# Nanobody substitutions against a PH domain-containing protein

Target, a PH domain-containing protein (possibly one domain of it): MLREKELNIKPRIYKVEYILNVDGLVDEREIYFEAESNSEAIHKWVRYFHLDPYVSFVCCTEVPIQWN

Starting nanobody, numbered sequentially along the chain: EVQLVESGGGVVQPGGSLRLSCAASGFTISNYIMYWYRQAAGIERELIASIFEDGDTDYVDSVKGRFTISRDNSENTMYLQMNSLRAEDTGLYYCAKLGYYDYNSDDGDEYNKHVWGQGTLVTVSS

The two are predicted to dock like this:
């Protein structure tokens, strides 16, 4: 991909960290969303899991995207 | 001992209004992300509104402009004001608390668990 191609618009990416916990077995997971805010990213995450009892939210952070 | 109890459901005509309440016990609602879901017969549970710790809110398109989520921290209660109700709004309405994992907690405390209420029925019919 060319370094400046279509890059006047910088996408915002959020990482949601979460836990799968089944019978005490803890498995750390993460998923990434393009979003305008923390709140939007968490909303997308909740839509995937619908508050599944084996899934717990940890945190959501904006991550920078390196273009060069 | 963490509980959510919904109330305020009932039968209402199209175009009418209804206010649902979600009383929380065992935790402080302003410390958590809180949600309203609904479930119509034969359909999976649908997220419709959320309120964040800082008071920020979000809605799905089908209820935006008609429904308002709010909370009263002194009463530890969340609300859903539903206006301009339609037949397709009929369903069982649940409130829910997002569970957070705390790496420092050894006992699976109430912070870690998602909590659901029992639901309150809203019927919109002429």
């Amino acid at each position: 991909m060319l370094r400046e191609k279509e890059l006047n618009i910088k996408p915002r990416i959020y990482k949601v960290e979460y836990i799968l916990n089944v019978d005490g077995l803890v498995d750390e997971r993460e998923i990434y969303f393009e979003a305008e805010s923390n709140s939007e990213a968490i909303h997308k995450w909740v839509r995937y899991f619908h508050l599944d009892p084996y899934v717990s939210f940890v945190c959501c952070t904006e991550v920078p995207i390196q273009w060069n | 001992e963490v509980q959510l109890v919904e109330s305020g459901g009932g039968v209402v005509q199209p175009g009418g209004s209804l206010r649902l309440s979600c009383a929380a016990s065992g935790f402080t609602i302003s410390n958590y992300i809180m949600y309203w879901y609904r479930q119509a017969a034969g359909i999976e549970r649908e997220l419709i509104a959320s309120i964040f710790e800082d008071g920020d809110t979000d809605y799905v398109d089908s209820v935006k402009g008609r429904f308002t989520i709010s909370r009263d921290n002194s009463e530890n209660t969340m609300y859903l004001q539903m206006n301009s109700l339609r037949a397709e709004d009929t369903g069982l309405y649940y409130c829910a608390k997002l569970g957070y994992y705390d790496y420092n907690s050894d006992d699976g405390d109430e912070y870690n668990k998602h909590v659901w209420g029992q639901g309150t029925l809203v019927t919109v019919s002429s």

All structures and binding effects here are computed estimates that await experimental confirmation.

## Y35N + D56N + N112R

The Y35N + D56N + N112R change seems to hurt predicted binding. It alters all three of the nanobody's binding loops (CDRs), but neither design can be placed reliably on the target, so contacts cannot explain the loss. The starting nanobody remains the current lead.

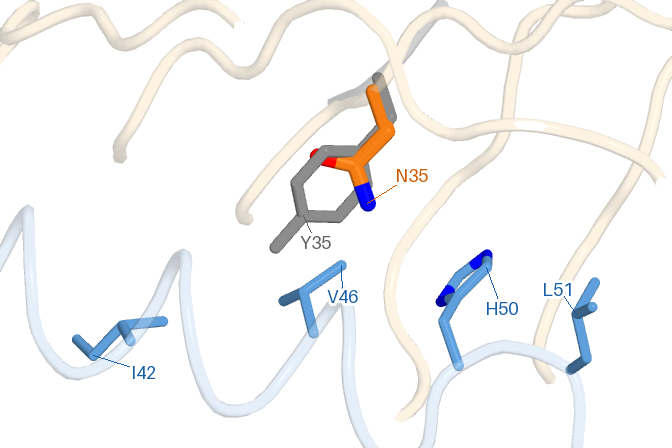
Y35N near target I42, V46, H50 and L51, with the old side chain gray, the new one orange and target residues blue. Dashes in these pictures mark polar contacts in a single prediction; the text goes by what most predictions agree on, which may be fewer bonds.

## D56Y + Y101F + N112D

Swapping in D56Y + Y101F + N112D is predicted to leave binding about the same. CDR2 trades an acid for a ring, while CDR3 loses a hydroxyl and gains an acid. No clear binding mode emerges, and the substitutions are dropped.

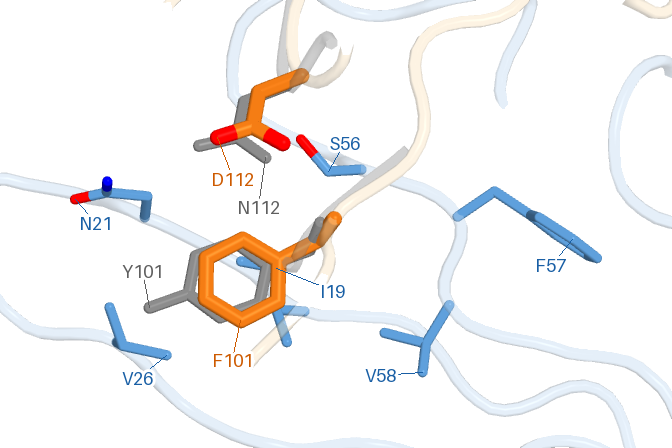
Y101F and N112D with target I19, S56, F57 and V58.

## Y103R + H114N

For the Y103R + H114N variant, predicted affinity stays roughly level. The extra positive charge in CDR3 comes without a defined interface, and the current lead stands.

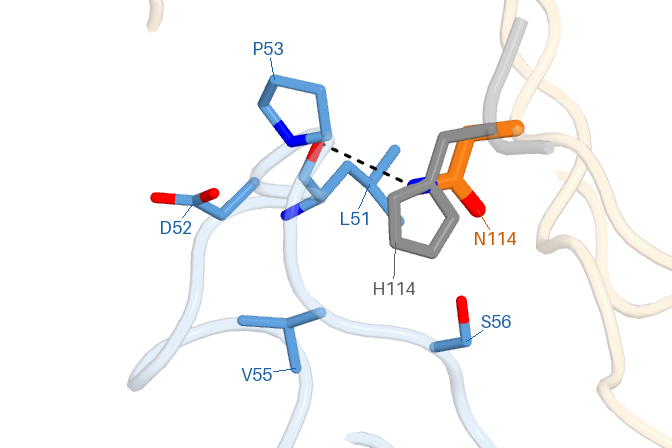
H114N with target L51, D52 and V55.

## F52N + D56L + H114S

The F52N + D56L + H114S change seems to do little to modelled binding. Rearranging polar and hydrophobic groups in CDR2 and shrinking a CDR3 side chain leaves the nanobody's placement uncertain, and nothing is kept.

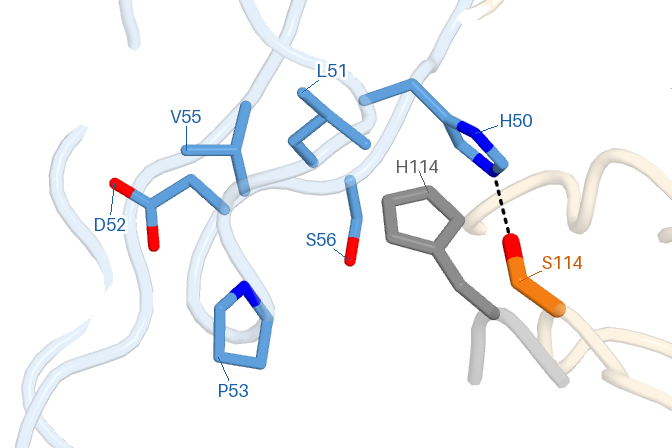
H114S beside target L51, D52, V55 and S56.

## D58F + Y100V + Y103R

Swapping in D58F + Y100V + Y103R is expected to give a stronger binder, which becomes the current lead. A defined interface now appears. In CDR2, F58 lies against S39, E40 and H43 of the target helix. In CDR3, V100 meets target F57, and R103 forms a salt bridge with target E28.

A ring plausibly suits the surface near target E40 better than an aspartate of like charge, though no substitution can take sole credit. Y103R brings no gain when paired with H114N, so any benefit probably depends on context.

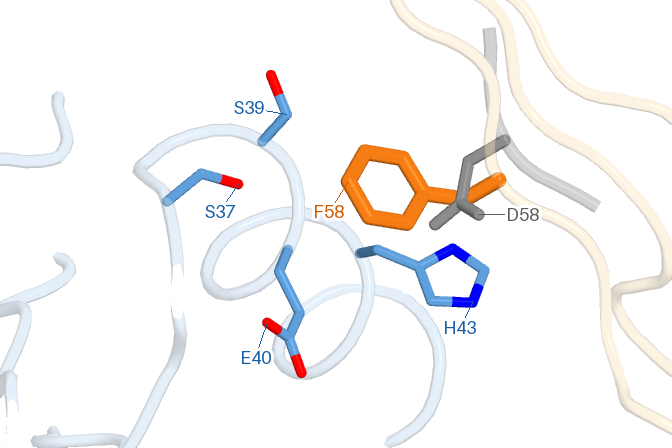
D58F with target S39, E40 and H43.

## F52S + F58H

For F52S + F58H, computed affinity stays about level, and the current lead is retained. Binder F52 covers target S39 and I42, whereas serine only grazes S39. Binder H58 preserves the ring's packing and adds hydrogen bonds to target S39 and the E40 backbone. That gain may offset the loss at 52, or both substitutions may matter little.

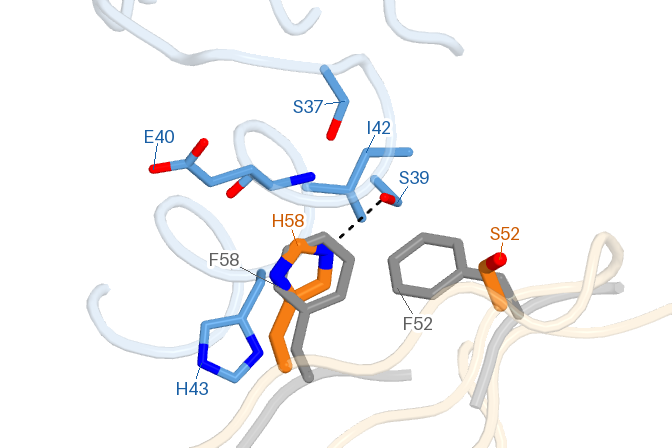
F58H and F52S with target S39, E40, I42 and H43.

## F52R + L98P

The F52R + L98P change seems to hurt predicted binding badly and is discarded. In the current lead, F52 rests on target S39 and I42, and L98 on target F57; the variant has no reliable placement. Arginine would bring charge to a partly hydrophobic patch, and proline could distort the base of CDR3. Either might be responsible.

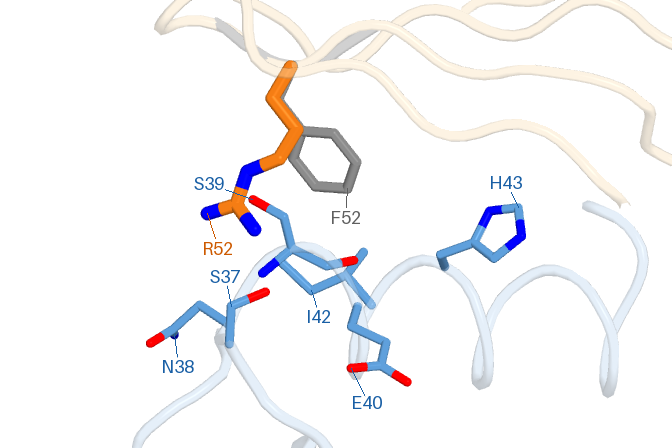
F52R laid onto the current lead's pose, near target S39, I42 and H43.

## D54N + G108Y

Swapping in D54N + G108Y is predicted to strengthen binding, and both are carried forward. Neither original residue holds a contact. N54 now just brushes target S39, Y108 finds no lasting partner, and binder R103 gains a salt bridge to target E17. The local contacts explain little, so the benefit may be indirect, through reduced negative charge or a less flexible CDR3.

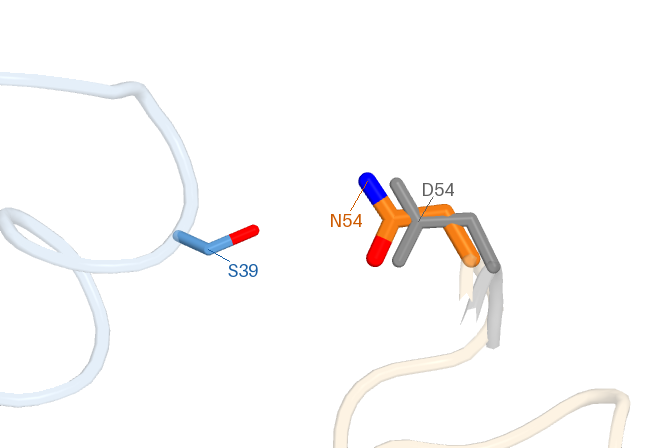
D54N beside target S39.

## D109N + Y111D + N112S

For D109N + Y111D + N112S, predicted affinity rises, making this variant the current lead. Binder positions 109 and 111 have no persistent target contact before or after. Where N112 only skims target S56, S112 engages it through a backbone hydrogen bond.

Elsewhere in CDR3, G99 gains a main-chain hydrogen bond with the backbone of target F57, Y108 settles on target I19, and V100 leaves F57. The substitutions together appear to reseat the loop along the target strand.

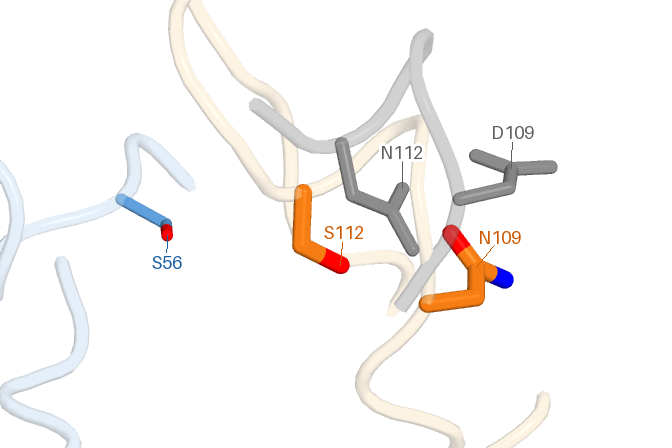
N112S and D109N with target S56.

## F58N + R103K

The F58N + R103K change seems to weaken modelled binding and is not kept. Of the target residues under F58, asparagine retains only H43. Binder F52 also loses its packing on target H43, as does D56 on target S39, although binder L47 picks up H43.

Binder K103 keeps arginine's contacts with target E17 and V58 and also bridges to E28. Reduced coverage of the helix is therefore the likelier cause.

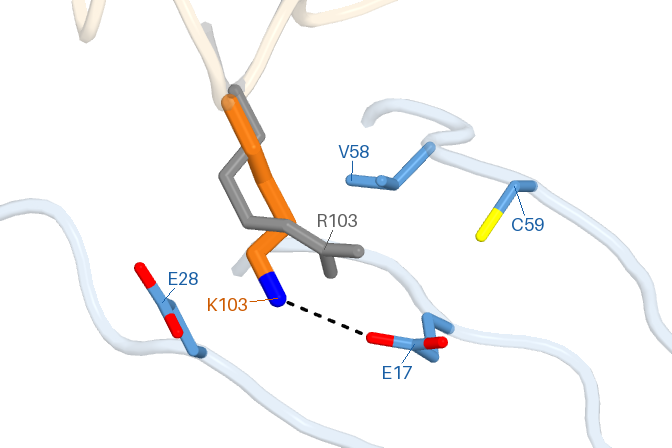
R103K with target E17, E28 and V58.

## Y35R + Y108R

Swapping in Y35R + Y108R is expected to leave a far weaker binder, so both tyrosines stay. In the current lead, Y35 in CDR1 sits against target V46 and L51, and Y108 against target I19 and N21. The variant loses any defined binding mode, perhaps because these largely nonpolar patches offer little to compensate a buried charge.

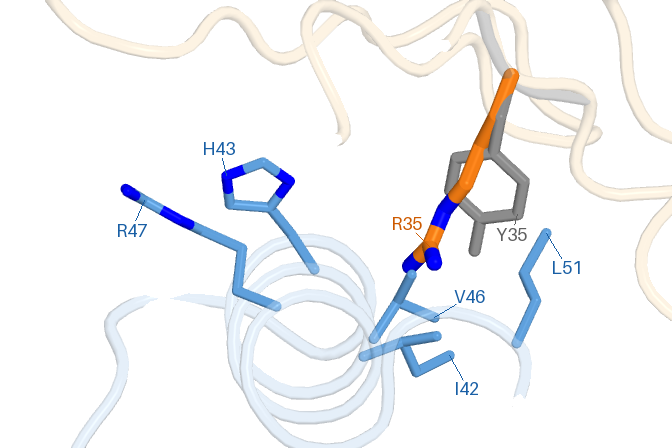
Y35R laid onto the current lead's pose, near target V46, R47 and L51.

## S50G + F58W

For S50G + F58W, computed affinity falls, and the current lead stands. Glycine removes the hydrogen bond from binder S50 to target H43. Tryptophan, though larger than phenylalanine, keeps H43 but loses target S39 and E40.

Binder Y35 and Y37 also come off target L51 and H50, respectively, and binder D56 loses its hydrogen bond to S39. The spread of these losses suggests a shift along the helix.

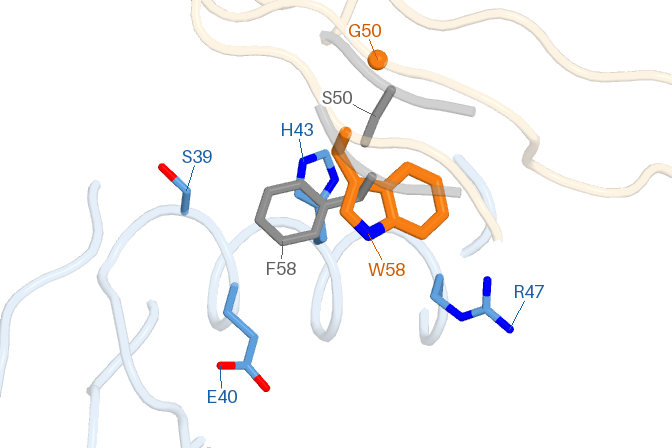
F58W and S50G with target S39, E40 and H43.

## F52M + F58Y + G99Y

The F52M + F58Y + G99Y change seems to cost a great deal of predicted affinity and is dropped. Binder M52 loses target I42, while Y58 keeps the ring's contacts and adds hydrogen bonds to target S37 and the E40 backbone.

In CDR3, Y99 leans on target S56 but lacks glycine's backbone bond to F57. Binder S112 loses its bond to S56, and V100 returns to F57. Since the earlier F52S + F58H variant tolerates similar contact changes on the helix, disrupted strand pairing is the main suspect, although G99Y is not tested alone.

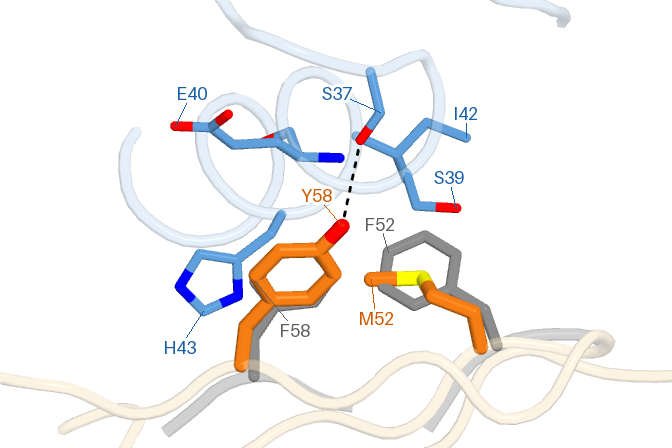
F58Y and F52M with target S37, S39, E40, I42 and H43.

## F52Y + L98D + R103K

Swapping in F52Y + L98D + R103K is predicted to weaken binding greatly, and none is kept. The variant cannot be placed with confidence. Binder L98 normally nestles against target W45 and F57, where a carboxylate would be costly to bury. Lysine can still reach the target's glutamates in F58N + R103K, so L98D looks more damaging, though the added hydroxyl at binder position 52 could also crowd the helix.

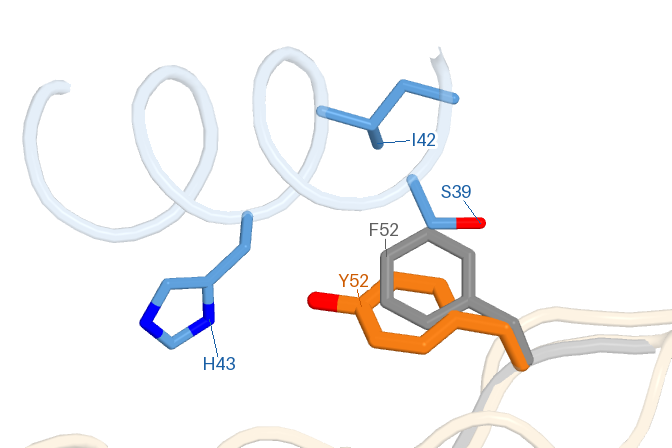
F52Y laid onto the current lead's pose, with target S39, I42 and H43.

## G99Y + Y101E + Y108W

For G99Y + Y101E + Y108W, predicted affinity falls steeply, leaving the current lead in place. No dependable interface remains. In the current lead, G99 and Y101 both pair with the backbone of target F57, Y101 covers target I19 and V58, and Y108 covers I19 and N21. Bulk at 99 may spoil the pairing, and glutamate seems ill suited to the hydrophobic patch. The tryptophan's effect cannot be separated out.

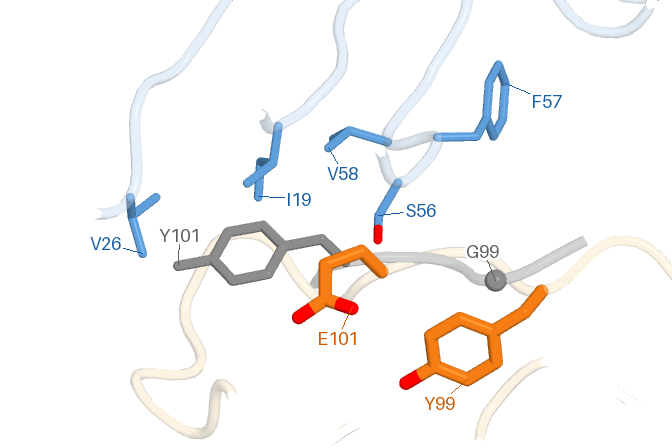
Y101E and G99Y with target I19, S56, F57 and V58.

## F58G + L98V + R103I

The F58G + L98V + R103I change seems to hurt modelled binding severely and is discarded. Binder G58 scarcely reaches target H43, and the shorter V98 keeps target W45 but loses F57. Binder I103 rests on target E28, giving up the E17 salt bridge and V58 packing.

Binder I33 moves from target I42 to F57, Y35 moves from target L51 to H50, and H114 loses L51. Weakening several anchors together probably outweighs the new contacts.

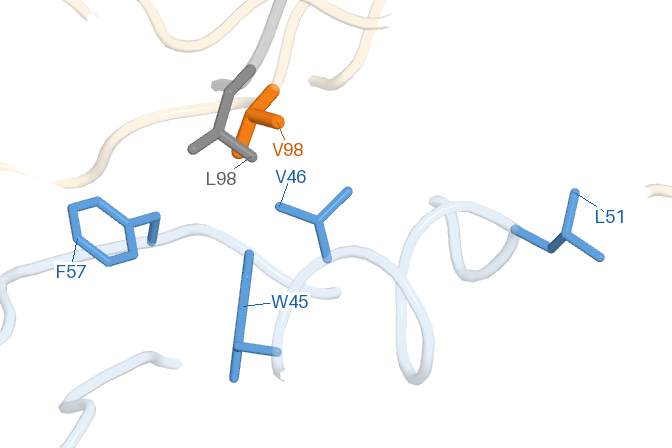
L98V with target W45, V46, L51 and F57.

## D54N + D58F + Y100V + Y103R + G108Y + D109N + Y111D + N112S

The best design overall carries these substitutions. It has a confidently modelled interface and is predicted to bind far better than the starting nanobody.

Final sequence: EVQLVESGGGVVQPGGSLRLSCAASGFTISNYIMYWYRQAAGIERELIASIFENGDTFYVDSVKGRFTISRDNSENTMYLQMNSLRAEDTGLYYCAKLGVYDRNSDDYNEDSKHVWGQGTLVTVSS

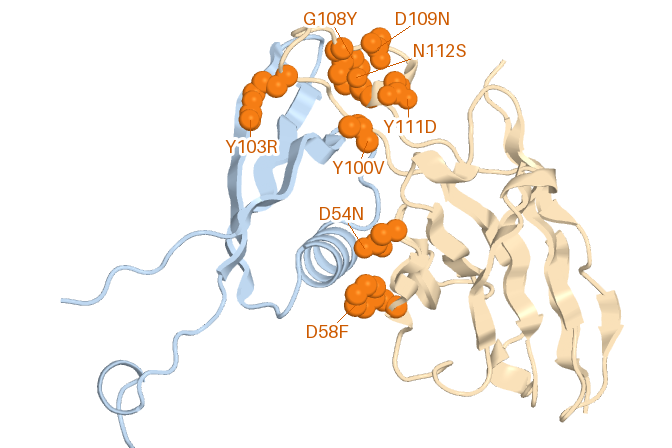
The final complex, with the target pale blue, the binder pale orange and side chains that differ from the start as orange spheres.

## What this target wants from a binder

Along the target helix, the predictions favor a modest ring at binder position 58, covering target S39, E40 and H43. Phenylalanine serves, and histidine is tolerated alongside F52S. Binder S50 and D56 supply short polar side chains that hydrogen-bond to H43 and S39, while I33 and F52 cover target I42.

Around target W45, V46, L51 and F57, they favor hydrophobic and aromatic partners: binder Y35, L98 and H114, with framework Y37 and W116. Along the strands, they favor CDR3 backbone bonding through G99, Y101 and S112, tyrosines at 101 and 108 over target I19, and a long positive side chain at 103 near target E17 and E28.

The predictions disfavor variants with charge at binder positions 35, 98 or 101, proline or a shorter side chain at 98, bulk at 99, or glycine, asparagine or tryptophan at 58. Every variant combines substitutions, so these preferences at individual positions remain inferences.